# Binding a strand edge and an aromatic patch on an I36 peptidase inhibitor

An exposed β-strand edge beside aromatic side chains poses a mixed chemical problem. Its backbone groups need hydrogen-bond partners to replace water, while the rings need nonpolar cover and nearby charges need solvent or a counter-charge. This is the site presented here by a peptidase inhibitor family I36 protein from Micrococcales. All structures and binding effects below are computed, and none has been checked by experiment.

Target sequence: MKLLKRSLVALLASGLVAMTGTTSASAATGDCASGYACVWEHPQFGGRYFGTAKSKAALTSLINVASSAAANGASCRYTRFYDDRTLNNEPSGSYFTLYSKQLMGSNYRDPDLRNGAGLDGAGRNFDDTIEGVWFTGC

Starting minibinder, 89 residues: VVVFRELLKRGLRVPQDSNGRIAFIIEKLNADAEEYEGSSNSVIIAVKDTERAKAIVEELEKNGLKAQIIGKTLEGYPKIEVDLRPLLQ

Target residues are always labeled as such; all others belong to the binder. Initially, E34, Y36 and G38 pair with the backbone of target A53, G51 and Y49, and the second helix lies against target W40, Y49 and A33. Each trial is compared with the template, the best design up to that point.

## The paired strand and the loop before it

Trial 1, N30S+S39Y+L74Y, ranks far lower than the starting design. The model finds no reliable binding arrangement. Of these positions, only S39 has a steady contact in the template, a backbone hydrogen bond to target Y49. A bulky ring might disturb the pairing there, but the other mutations could also contribute.

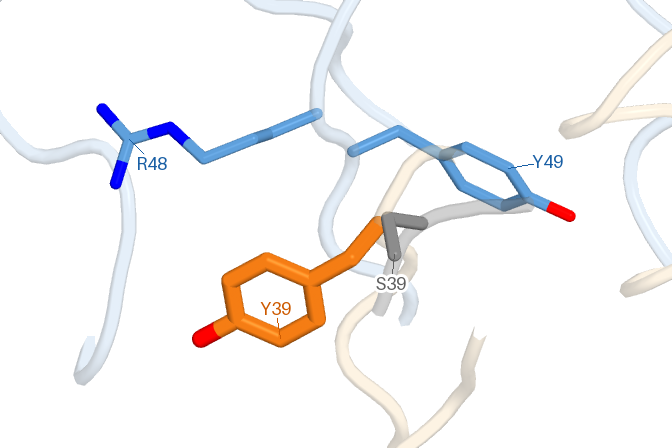
S39Y near target R48 and Y49, with the old side chain gray, the new one orange and target residues blue. Dashes in these pictures mark polar contacts in a single prediction; the discussion ignores those that don't recur across predictions.

Trial 2, N30L+A31F, is predicted to be deleterious. Neither original residue holds the target steadily. L30 now reaches target Y36, while F31 finds no partner. The binder shifts, losing the contacts of Q16, N19 and I22 with target T23, W40 and Y49, which probably costs more than the leucine adds.

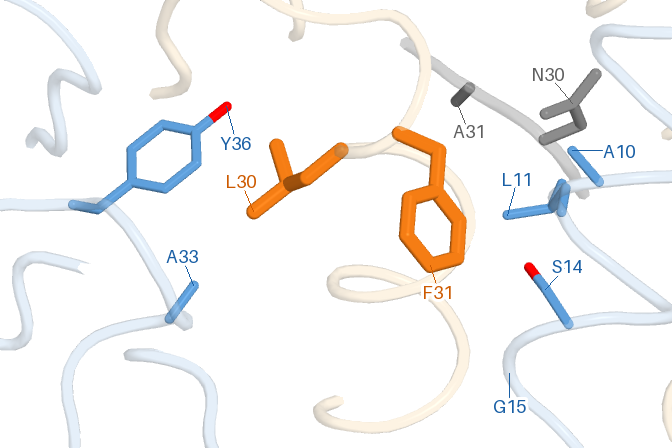
N30L+A31F near target A33 and Y36, with the old binder overlaid on the new pose.

In trial 3, A31W+Y36Q+E37Y ranks far lower and cannot be placed with confidence. In the template, Y36 lies against target A33, Y36, Y49 and G51, and E37 rests on target F50 while hydrogen-bonding to target S61. Losing both the ring and the carboxylate plausibly weakens the middle of the strand interface.

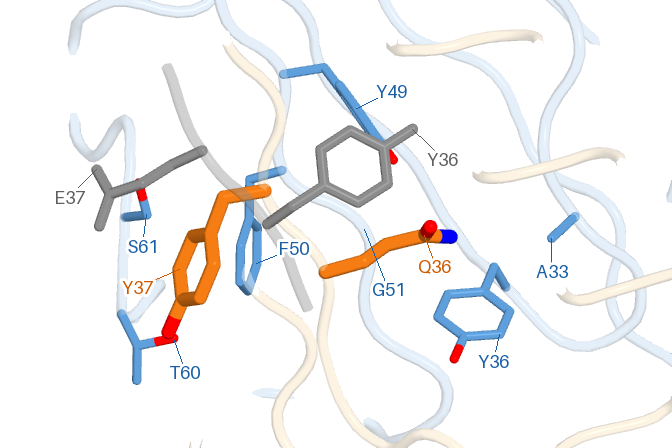
Y36Q and E37Y with target Y36, Y49, F50 and S61.

## The helix facing target W40 and Y49

Trial 4, V3F+N19Q+V43A, is predicted to be strongly beneficial and becomes the template. N19 touches only target W40, whereas the longer Q19 also reaches target Y49 and hydrogen-bonds to the backbone of target D31. As the binder shifts, E35 gains packing against target T60 and Q16 leaves target T23. Position 3 stays off the interface and position 43 still only grazes target Y49, so glutamine's reach is the likeliest explanation, though it is not tested alone.

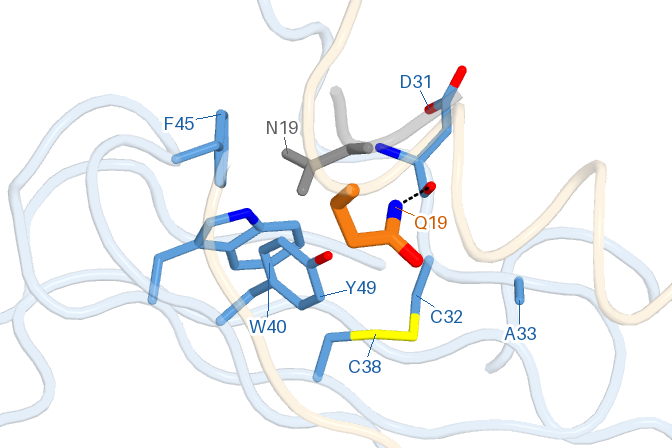
N19Q with target D31, W40 and Y49.

Trial 5, S18V+Q19E, ranks far below this template. E19 keeps the aromatic contacts but loses the bond to target D31. Glutamate lacks glutamine's amide donor and brings negative charge near an aspartate, which may explain the loss. V18 gives up serine's faint contact with target Y49, and in the shifted complex E35 and E37 lose packing against target T60 and S61.

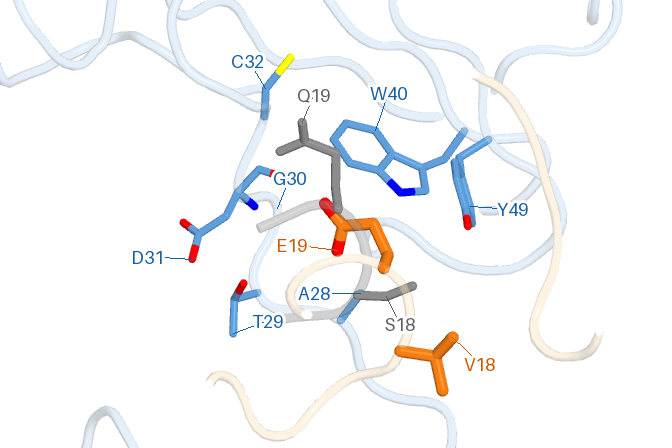
Q19E+S18V with target D31, W40 and Y49.

With Q19Y+I22A, trial 6 ranks higher, and both mutations join the template. Y19 keeps target W40 and Y49, adds target C32 and C38, and hydrogen-bonds to the backbone of target A33 instead of D31. A phenol suits this spot, offering a broad nonpolar face with a polar tip. A22 still touches target Y49, and its smaller size may make room for the ring. Further along, I26 meets target Y36, and E27 replaces A23 against target A33.

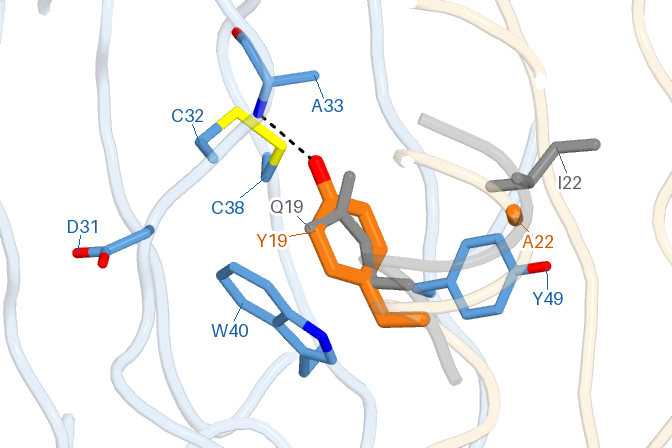
Q19Y+I22A with target C32, A33, C38, W40 and Y49.

Trial 7, Q16K+Y19Q+I26V, is predicted to be strongly deleterious. Q19 holds none of the tyrosine's contacts, and K16 loses a marginal one with target A25. V26 still reaches target Y36, so the vacated aromatic patch looks like the larger problem.

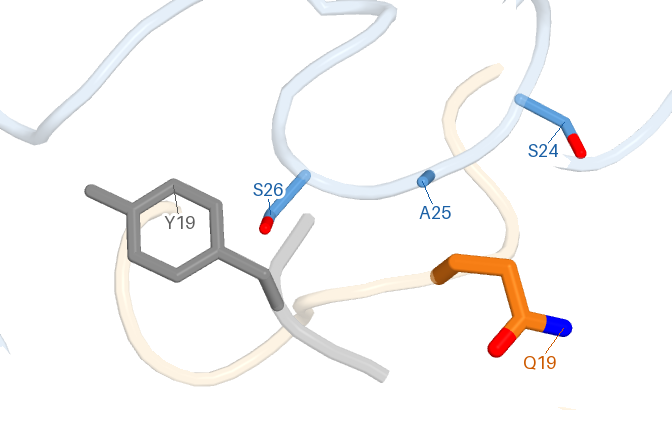
Y19Q with target S24, A25 and S26, the old binder overlaid on the new pose.

D17N+Y19Q+S39Y, trial 8, also ranks far lower. Here Q19 retains target W40 and Y49 but misses both target cysteines and the bond to target A33. Residue 17 moves from target A28 to a backbone hydrogen bond with target A27, and Y39 contacts target R48 as serine does. New hydrogen bonds, including one from the S18 backbone to target Y49, apparently do not compensate.

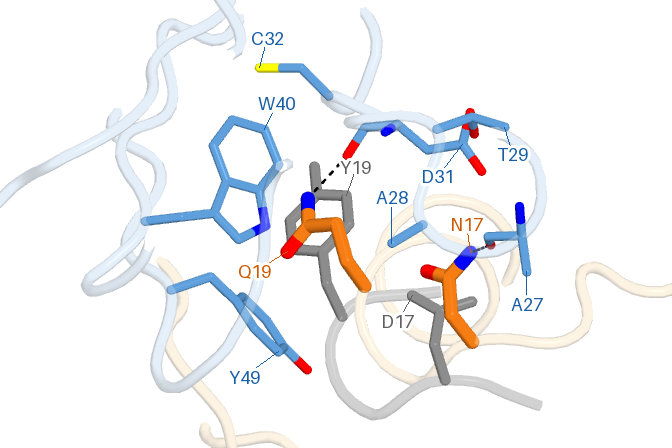
Y19Q and D17N with target A27, A28, W40 and Y49.

Trial 9 makes only D17N+Y19Q and ranks far below the template, so the previous drop does not require S39Y. Q19 recovers its bond to target D31 but not the cysteine contacts. N17 has no steady partner, and E27 loses its packing against target A33. Glutamine seems a poor substitute for the ring, although D17N may share the blame.

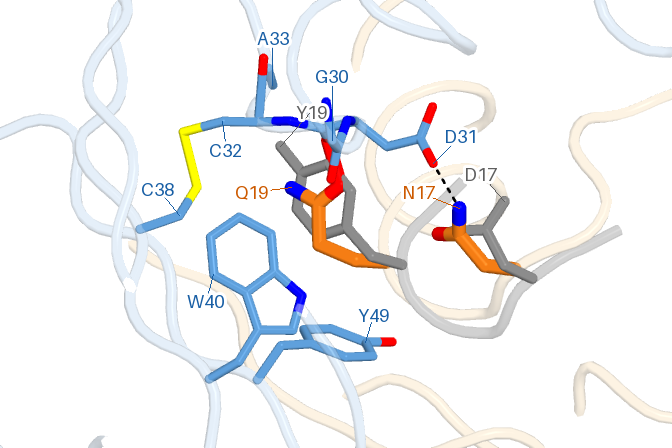
Y19Q+D17N with target D31, C32, C38 and W40, the old binder overlaid on the new pose.

## The strand pairing and its neighboring side chains

Trial 10, I26V+S39Y, is predicted to be strongly deleterious, with no dependable docking arrangement. Valine trims the side chain facing target Y36, and tyrosine enlarges the one beside target R48. Each keeps its contact in an earlier trial, so the contacts do not explain this result.

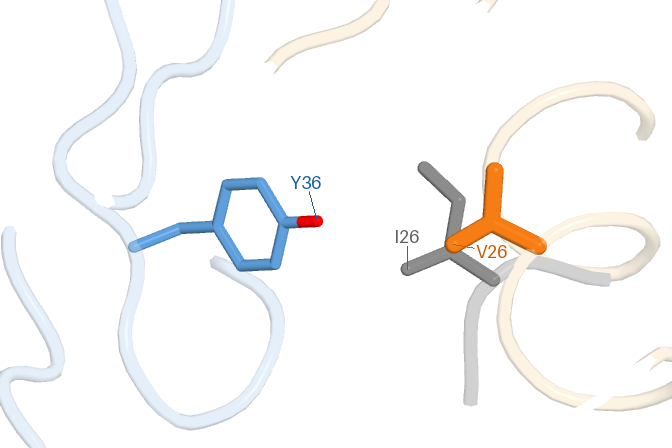
I26V with target Y36.

For S18A+A33T+G38K in trial 11, the ranking is far lower and the binder's placement is uncertain. In the template, S18 only brushes target Y49, but the backbones of A33 and G38 bond to target Y36 and Y49. A branched threonine, or a long lysine where there is no side chain, could distort that geometry.

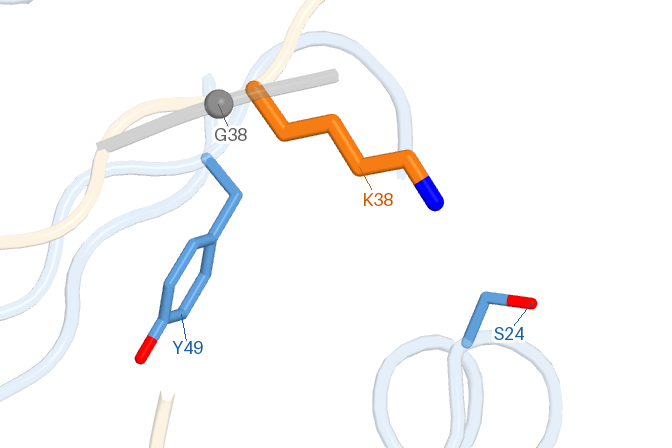
G38K with target S24 and Y49.

Trial 12, I26V+E35N+A43P, ranks far lower. The shorter, neutral N35 keeps target F50 and hydrogen-bonds to target T52 and K56, but loses glutamate's salt bridge to target K56 and its hold on target T60. The binder shifts, although positions 26 and 43 keep their partners. The missing charge pair is a plausible cause, as is proline's disruption of the binder's second strand.

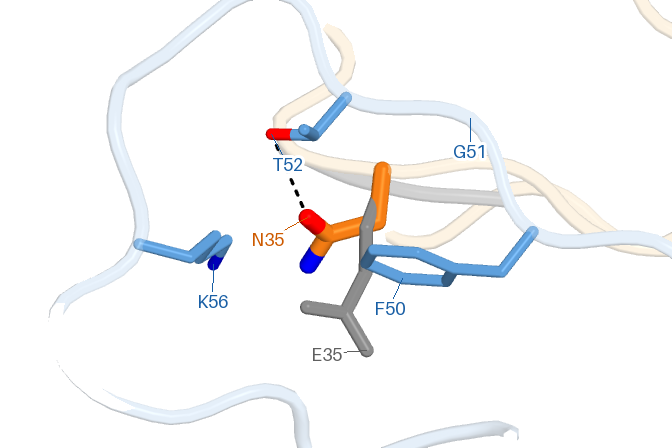
E35N with target F50, T52 and K56, the old binder overlaid on the new pose.

Trial 13, Y36L+S39Q+A43Y, is predicted to be strongly deleterious and yields no trustworthy complex. Leucine is nonpolar but lacks the flat face that Y36 presents to target Y36, Y49 and G51. The larger residues at 39 and 43 may also crowd target R48 and Y49.

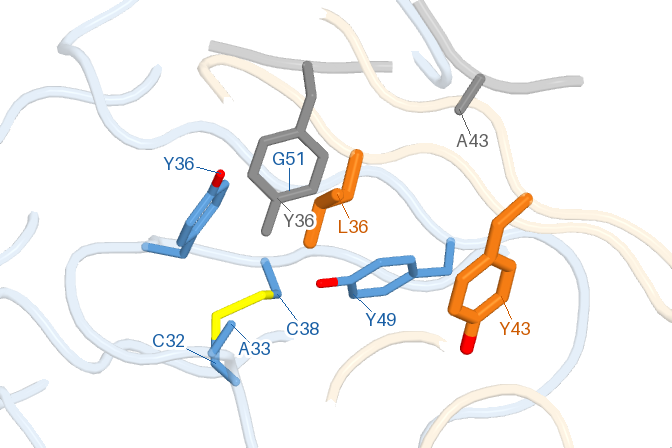
Y36L and A43Y with target Y36, C38, Y49 and G51.

A23V+S39Y ranks far lower in trial 14. Y39 maintains contact with target R48, while V23 loses alanine's light touch on target A33. The binder shifts, taking Y19 off target C38 and W40, and A22 off target Y49. Added bulk appears to unseat the helix even though the tyrosine at 19 remains.

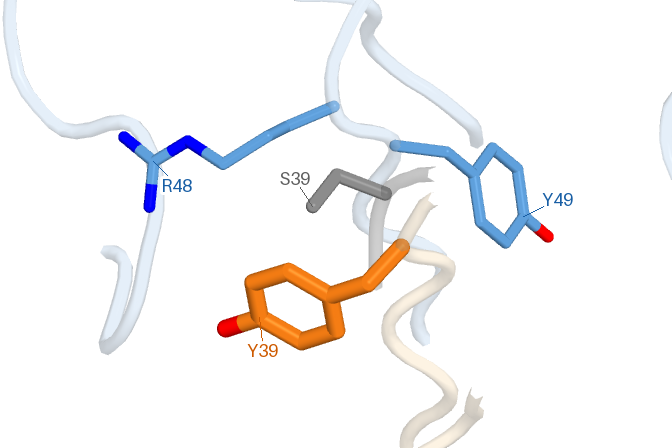
S39Y with target R48 and Y49.

## The helix and the surrounding loops

Trial 15, P15I+Y19Q, ranks far below the template. I15 gains just a glancing contact with target D31, which proline does not hold. In the shifted complex, Q19 has no steady partner and I26 leaves target Y36. Removing the ring, perhaps along with proline's rigidity, seems to loosen the helix's fit.

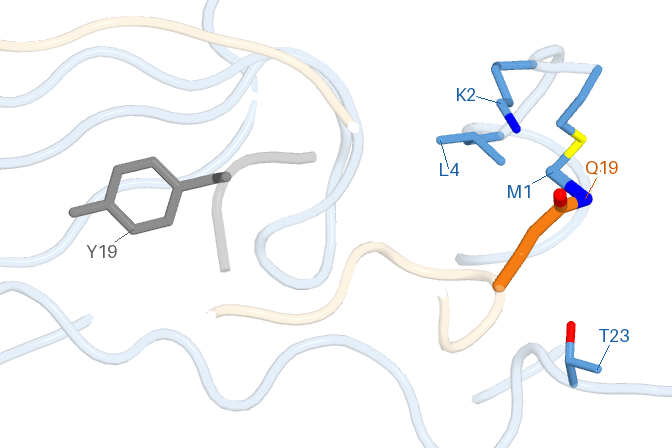
Y19Q with target M1, K2, L4 and T23, the old binder overlaid on the new pose.

The prediction for trial 16, Y19N+D32Y+S39P, is strongly deleterious, and no convincing binding mode emerges. Asparagine is probably too short to span the tyrosine's site. Proline may strain the strand's end beside target R48, and Y32 adds bulk where aspartate only skims target Y36. These effects cannot be separated.

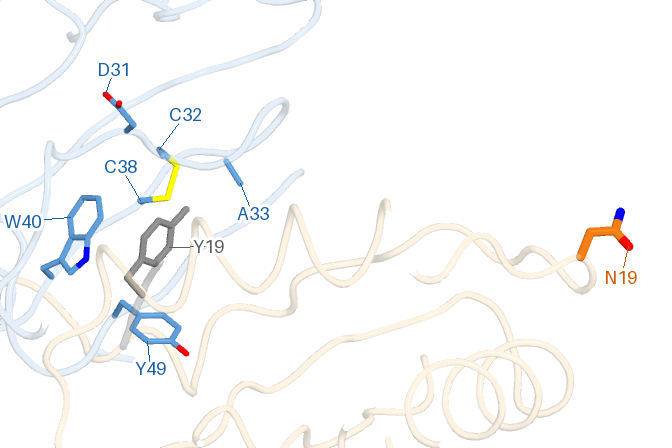
Y19N with target C32, A33, C38 and W40, the variant overlaid on the earlier design's pose.

Trial 17, Y19F+E27K, ranks far lower. F19 keeps target C38, W40 and Y49 and touches target D31, but loses target C32 and the bond to target A33. K27 loses glutamate's contact with target A33 and its hydrogen bond to the backbone of target S34. Packing by I26, E35 and E37 also recedes. A ring alone may be insufficient, though the hydroxyl's contribution is confounded with the charge reversal.

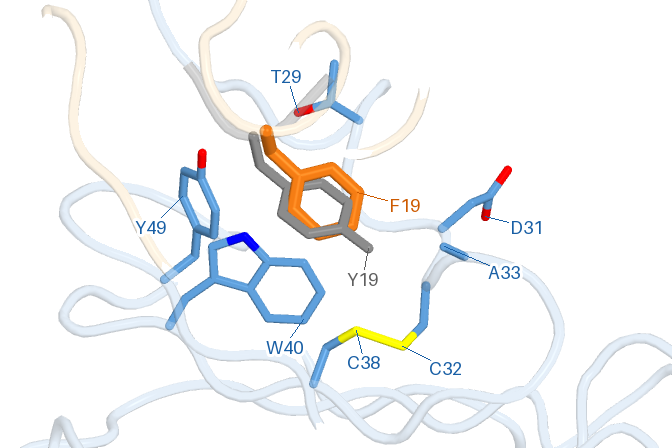
Y19F with target D31, C32, A33, C38, W40 and Y49.

In trial 18, D17N+A33V is predicted to be strongly deleterious. N17 trades target A28 for a hydrogen bond to target T29. V33 keeps its backbone bond to target Y36 and adds packing there, while Y77 gains a bond to target K54. The binder shifts, but these mostly added contacts do not account for the drop.

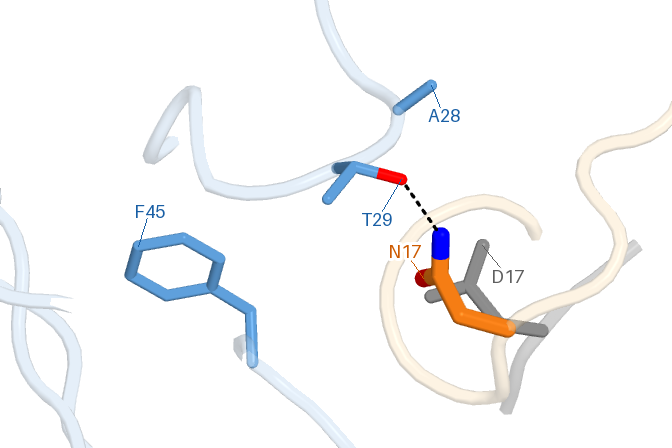
D17N with target A28, T29 and F45, the old binder overlaid on the new pose.

Trial 19, E27D+E37K, ranks far lower. D27 preserves the charge but loses target A33 and S34, suggesting that reach matters here. K37 still lies against target F50 and S61 but drops the hydrogen bond to the latter. The binder shifts, and E35 loses packing against target T60.

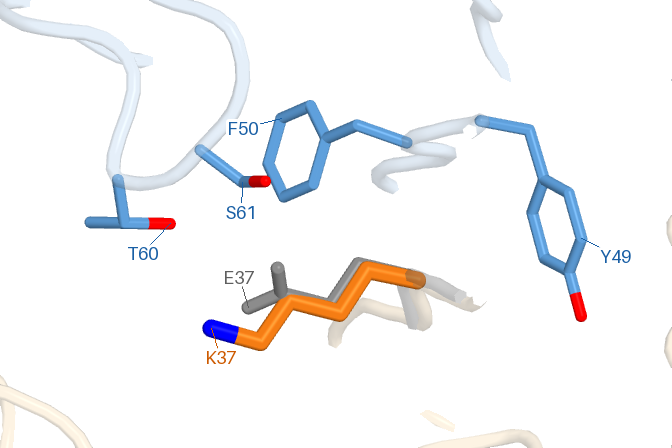
E37K with target F50, T60 and S61, the old binder overlaid on the new pose.

## The whole interface

The best design is the one from trial 6, carrying V3F+N19Y+I22A+V43A relative to the start. It ranks far higher than the starting binder, and its interface is predicted with confidence.

Final sequence: VVFFRELLKRGLRVPQDSYGRAAFIIEKLNADAEEYEGSSNSAIIAVKDTERAKAIVEELEKNGLKAQIIGKTLEGYPKIEVDLRPLLQ

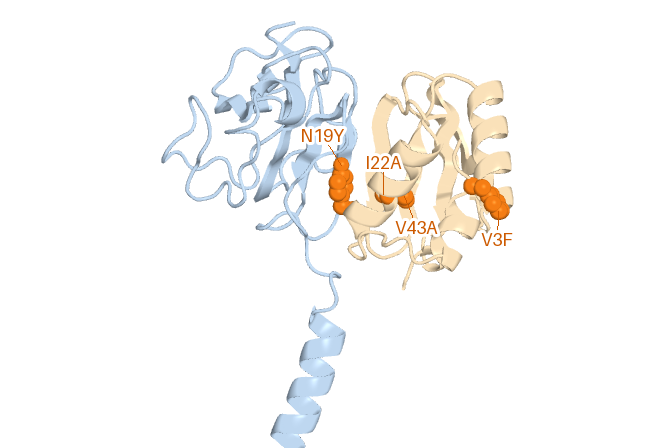
The final complex, with the target pale blue, the binder pale orange and side chains that differ from the start as orange spheres.

Since every trial combines mutations, the preferences at individual positions remain inferences. The predictions favor a strand that pairs with the target's edge through E34, Y36 and G38, with an aromatic ring at 36 and glycine at 38. Glutamates supply the polar contacts: E34 with target K54, E35 and E75 with target K56, and E37 with target S61.

On the helix, they favor tyrosine at 19, covering target C32, C38, W40 and Y49 while hydrogen-bonding to the backbone of target A33. It is accompanied by small alanines at 22 and 23, isoleucine at 26 against target Y36, and a glutamate at 27 long enough to reach target S34. D17 rests against target A28.

The predictions argue against giving up either tyrosine, shortening or reversing the interface glutamates, and adding bulk at 33, 38 or 39. Extra loop contacts are no gain in these models when the binder shifts from the arrangement that seats both helix and strand.